# Interface mutations in a minibinder against a bacterial type 11 methyltransferase

The site on this bacterial type 11 methyltransferase posed a problem of mixed chemistry. Aromatic and aliphatic side chains lay among charged and polar ones, spread over a helix, strands and loops. A binder had to cover nonpolar surface while compensating any polar groups that it removed from water.

Target sequence: MGRAPSTLYDLAIRLFTREKCWRRIVLRTLAPQPGERILDVGCGTGTLAIAIKSIEPMAKITGIDPDPETLVRAIAKEPRSAAPIFWTKGFARDAAAGRRGAFDAVTCTLVLHQVPLEEKRAGLGAMFDALAPGGRLILADYGEQRSSFMRMLFRQTVQRLDGTTDTQPNADGVLPRLLQEAGFEEVTETAVVPTLTGLIAVFKARKPMTLISPSIVWP

Starting minibinder, 68 residues: MNEAMRRLLDFAEEHGLPKDVDEIKKLPVPPKLKGYVEFYEAEKDGWRYVVAYDKDGQPVSYVEPIKK

Modelled complex:
């Protein structure tokens, strides 16, 4: 792990991954609405969660991240608001703890590539469980590396930092399959963003609605 | 009573979490919370409520599900 100051490290990550580009796509795809309950998994220092709140101040936002040092930075960075972000310490697999079906939307950005395959499954399963029926997941992460050049960039950056074991399934295009495995429908790759660290894909997926309509089936 | 803890409990209740915690414990500051000098925990029904203070008395707070 590098020993650079977290501010310099964060700046380098944002520049090399084109964070403004894929974040804008995530925000557009999410399209937050007033009163929606939104969970940001792996929220880091809160950049995305705070941006969602800025776009839709009436959204009820929860952020979850396993690193308490990171959470305290997010708290310090958050603008004052009548409806502040609810910060939670936990891993992606904890997304539904005590809160099954509690969210209309989940976002997860640049988290899953750096965890073991079984943790990718557990995290996506937890995100599925956290969503109400009909809810949506917006996932931005390294996807299939679709050229020799992009594979080389990914190998020389992400894989040098995070290793190959956890990151190679992403480069092989595993995420759409894992989304379907978790039970998501309408799995769509809405964008692919070329970056200096590899191709970042943005996916949208939906948790199925219930099959039973109260007005049609039930008295 | 720890004002930051009380505010965290009120806020957590608004999010459907329990408020009537057992006891508020003062514990050693975790090494990862650099710059903090006091650390408090309370627990209830599978949730941990955390408040920490820096040297200037400024609080941070968050919640955590308890691992089994």

All structures and outcomes below were computed predictions, not laboratory measurements. Each mutant was made from the current lead, initially the starting design, and compared with it.

## 1. Asparagine in place of His15

Asparagine in place of His15, in the binder's first helix, was predicted to weaken binding. Neither the starting design nor the mutant could be placed reliably on the target, so no contacts explained the result.

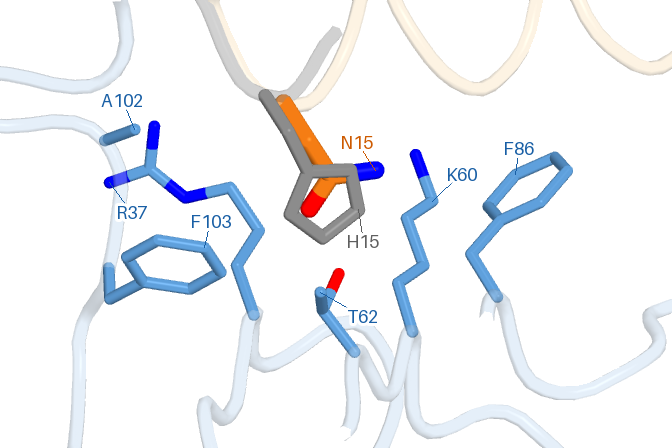
Asparagine (orange) in place of His15 (gray), with target residues including Lys60, Thr62 and Phe86 (blue) and the old binder superposed on the new pose. In every panel, a dashed line is a polar contact in that particular model; the description keeps to bonds found in a majority of the models.

## 2. Arginine in place of Lys32

Relative to the current lead, the mutant with arginine in place of Lys32 was expected to bind worse. This binder loop kept its positive charge, and the binding geometry remained too uncertain to suggest a cause.

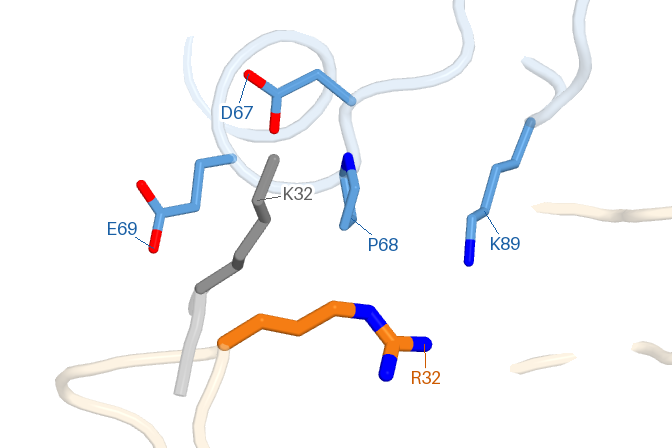
Arginine in place of Lys32, with target Asp67, Pro68, Glu69 and Lys89.

## 3. Tryptophan in place of Glu64

With tryptophan in place of Glu64, predicted affinity sank below that of the current lead. Exchanging a carboxylate for a large aromatic ring on the binder's third strand produced no well-defined complex.

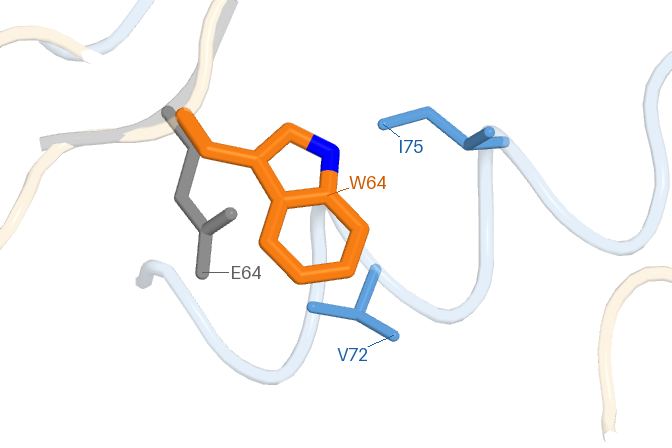
Tryptophan in place of Glu64, with target Val72 and Ile75 and the old binder superposed on the new pose.

## 4. Tyrosine in place of Glu64

Introducing tyrosine in place of Glu64 decreased the binder's computed affinity. Like tryptophan, this smaller, more polar aromatic left the interface unresolved, and glutamate was retained.

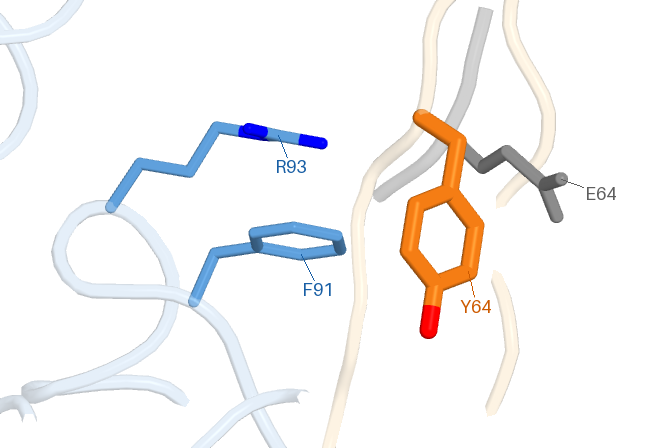
Tyrosine in place of Glu64, with target Phe91 and Arg93 and the old binder superposed on the new pose.

## 5. Arginine in place of Lys32 and phenylalanine in place of Val60

Once arginine in place of Lys32 and phenylalanine in place of Val60 were introduced, the modelled interaction weakened. No dependable contacts emerged. The arginine had been unfavorable alone, so the effect of the bulkier side chain on the third strand was unclear. The starting design remained the current lead.

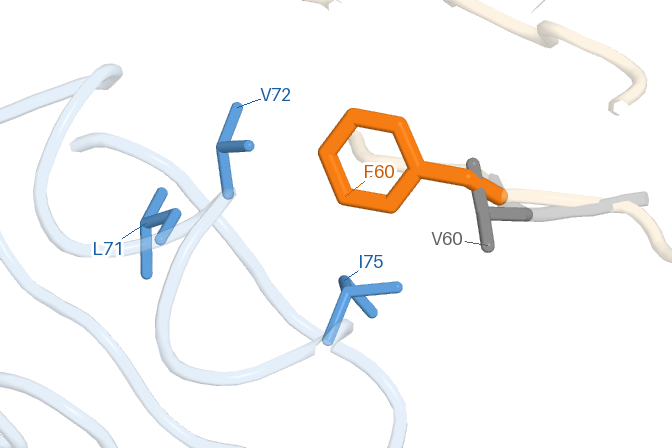
Phenylalanine in place of Val60, with target Leu71, Val72 and Ile75 and the old binder superposed on the new pose.

## 6. Tryptophan in place of Tyr62

Tryptophan in place of Tyr62 left the binder's predicted hold on the target far tighter. A well-defined complex appeared, in which Trp62, on the third strand, lay against Pro68 and Leu71 of a target helix and Trp87 of a target strand. The indole offered more nonpolar area than the phenol and probably bridged these elements better. This mutant became the current lead.

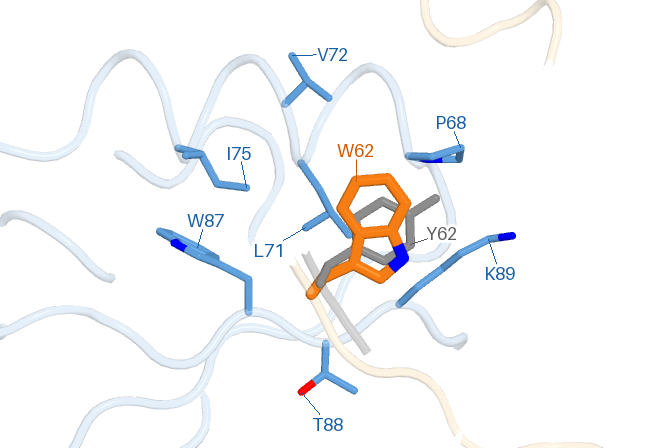
Tryptophan in place of Tyr62, with target residues including Pro68, Leu71 and Trp87.

## 7. Methionine in place of Ser61

Methionine in place of Ser61 was predicted to weaken binding greatly. The serine, on the third strand, had only grazed target Ile75 and Trp87, yet the mutant lost its defined placement. A long side chain may have lacked room beside binder Trp62, although the contacts did not establish this.

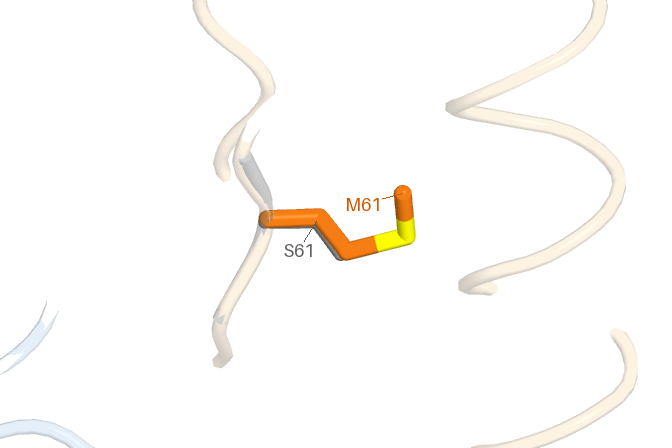
Methionine in place of Ser61, with no target residue near enough to be drawn.

## 8. Glycine in place of Leu33

Relative to the current lead, the mutant with glycine in place of Leu33 was expected to bind far worse. The leucine had reached from a binder loop to target Pro68, and without it the binding geometry became uncertain. Glycine removed the nonpolar side chain and may also have made the loop too flexible.

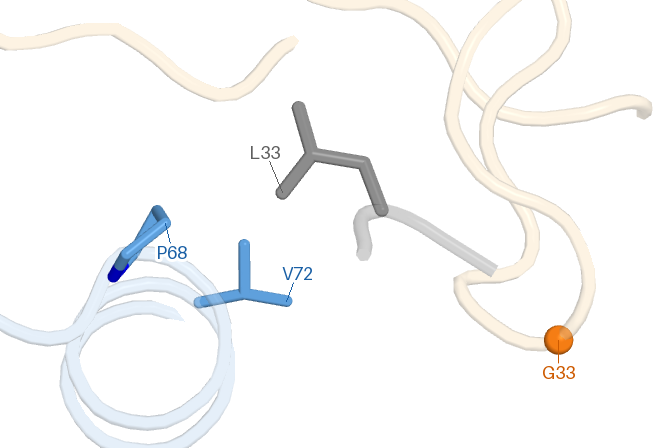
Glycine in place of Leu33, superposed on the earlier design's pose, with target Pro68 and Val72.

## 9. Aspartate in place of His15

With aspartate in place of His15, predicted affinity sank far below that of the current lead. The histidine had rested against target Phe86, whereas the mutant could not be positioned reliably. A short, strongly hydrated carboxylate was probably a poor substitute for a ring beside this aromatic surface. Asparagine, also short and ringless, had been unfavorable in the starting design.

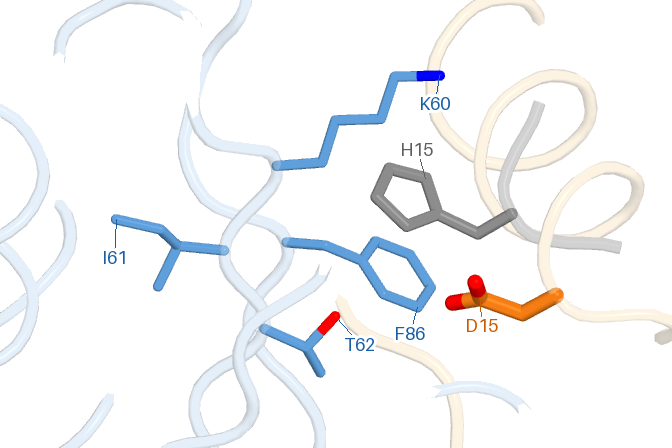
Aspartate in place of His15, with target Lys60, Ile61, Thr62 and Phe86.

## 10. Histidine in place of Glu64

Introducing histidine in place of Glu64 sharply decreased computed affinity. The glutamate had lain against target Lys89 and formed a salt bridge with it, and the mutant gave no well-defined complex. Loss of charge pairing was a plausible cause. Tryptophan and tyrosine had also removed this charge and fared worse, though in a design whose contacts were unresolved.

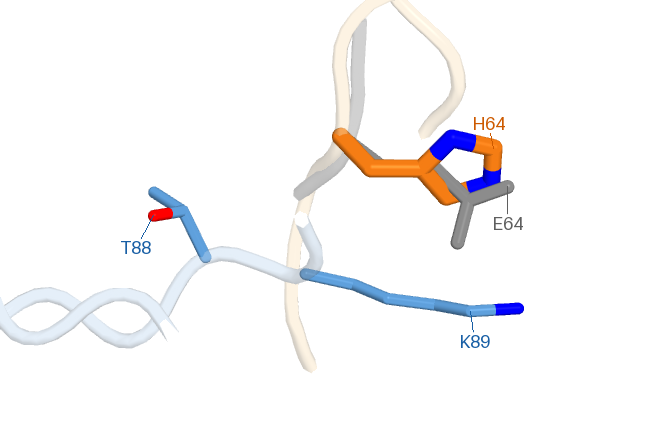
Histidine in place of Glu64, with target Thr88 and Lys89.

## 11. Tryptophan in place of Pro65

Once tryptophan was introduced in place of Pro65, the modelled interaction strengthened. The proline, on the third strand, had contacted target Asp94 and Ala97. The tryptophan instead covered Ala97 and Gly98 in a target loop, while binder Trp47 lost its contact with Ala97. These small target residues may have let a broad ring approach closely, and removing proline may also have suited the strand. This mutant became the current lead.

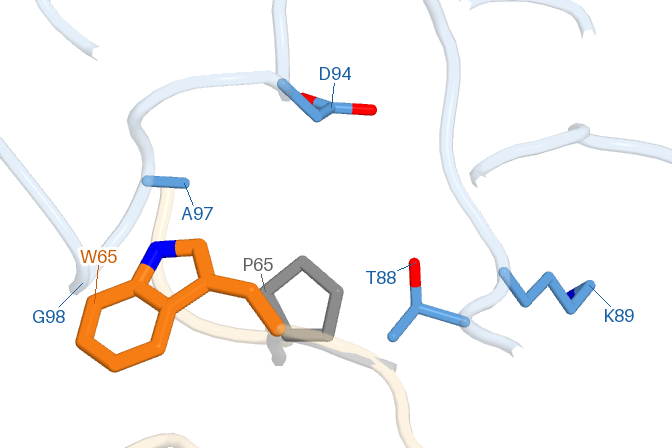
Tryptophan in place of Pro65, with target residues including Asp94, Ala97 and Gly98.

## 12. Methionine in place of Leu33

Methionine in place of Leu33 left the predicted hold on the target about as it was. In the current lead, leucine only brushed target Pro68 and Val72, and methionine kept a marginal contact with Val72. Together with the glycine result, this suggested that the loop needed nonpolar bulk more than an exact shape. Leucine was retained.

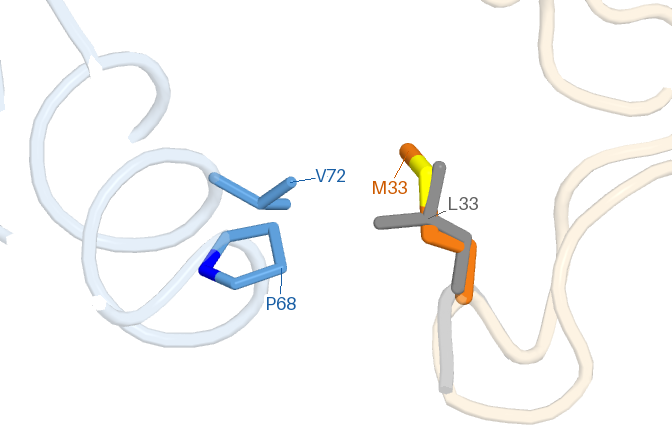
Methionine in place of Leu33, with target Pro68 and Val72.

## 13. Phenylalanine in place of Leu17

Phenylalanine in place of Leu17, in a binder loop, greatly weakened predicted binding. The ring kept leucine's contact with target Phe86 and also reached Arg99. Elsewhere, binder Trp47 regained target Ala97, and binder Val63 lost target Thr88. The added bulk may have shifted the interface, but these changes did not explain so large a decline.

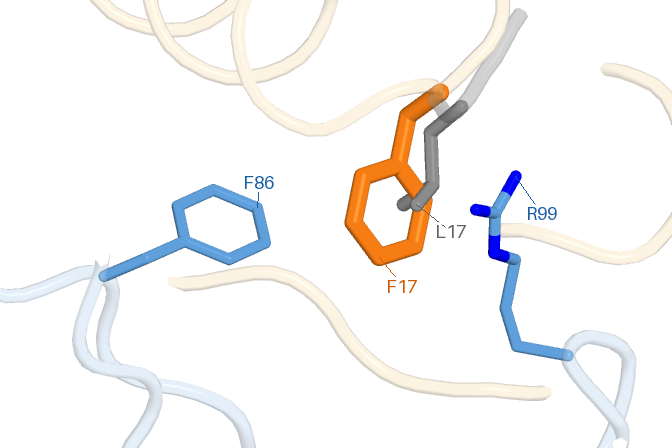
Phenylalanine in place of Leu17, with target Phe86 and Arg99.

## 14. Threonine in place of Trp62

Relative to the current lead, the mutant with threonine in place of Trp62 was expected to bind far worse. Without the indole against target Pro68, Leu71 and Trp87, the binder again had no reliable placement. Both threonine and the original tyrosine apparently supplied too little nonpolar surface for this patch.

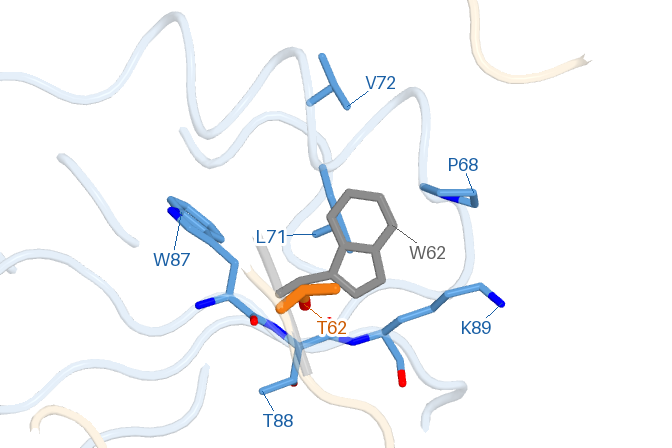
Threonine in place of Trp62, superposed on the earlier design's pose, with target residues including Pro68, Leu71 and Trp87.

## 15. Glutamine in place of Phe11 and alanine in place of Val63

With glutamine in place of Phe11 and alanine in place of Val63, predicted affinity rose far above that of the current lead. On the first helix, the phenylalanine had lain against target Pro84, Ile85 and Phe86. Glutamine kept the Phe86 contact and hydrogen-bonded to the backbone of Pro84 and Ile85. On the third strand, alanine gave up valine's contact with target Thr88 but preserved that with Phe86, along with the backbone hydrogen bonds to Trp87 and Lys89. Binder His15 also gained a hydrogen bond to target Thr62.

The amide may have satisfied exposed backbone groups in the target loop, and the smaller alanine may have eased strand pairing. Neither mutation was tested alone, so the gain could be assigned only to the pair. Both were kept.

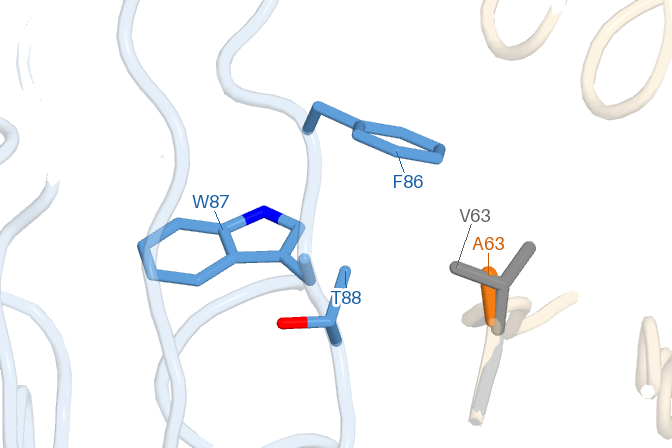
Alanine in place of Val63, with target Phe86, Trp87 and Thr88.

## Final design and preferences of the site

The best design carried Gln11, Trp62, Ala63 and Trp65, and was predicted to bind far better than the starting design, through a well-defined interface.

Final sequence: MNEAMRRLLDQAEEHGLPKDVDEIKKLPVPPKLKGYVEFYEAEKDGWRYVVAYDKDGQPVSWAEWIKK

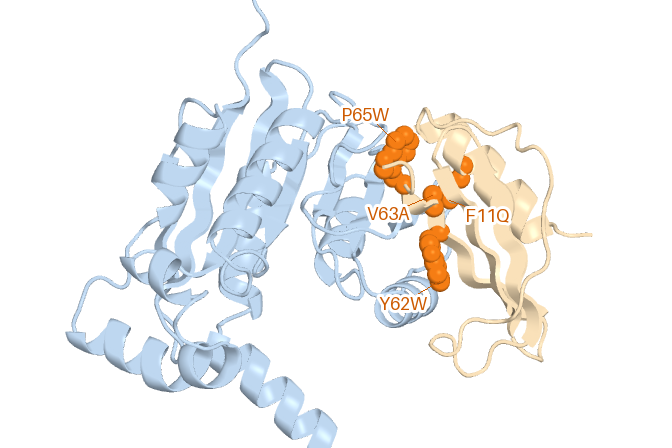
The final complex, with the target pale blue, the binder pale orange and side chains that differ from the start as orange spheres.

The predictions favored a binder strand paired, through the backbone at position 63, with target Trp87 and Lys89. Along that strand, they favored tryptophan at 62 against target Pro68, Leu71 and Trp87, glutamate at 64 opposite Lys89, and tryptophan at 65 over Ala97 and Gly98. Around target Phe86, they favored binder His15 and Leu17, together with the combination of a hydrogen-bonding glutamine at 11 and a small alanine at 63. Binder Tyr36 and Val60 added contacts with the target helix, and binder Trp47 met target Gly98 and Arg99. Leucine and methionine served about equally at binder position 33.

The predictions disfavored smaller side chains at binder position 62, loss of the negative charge at 64, asparagine or aspartate at 15, and glycine at 33. Extra bulk was not a general remedy, since both methionine at 61 and phenylalanine at 17 sharply lowered predicted affinity.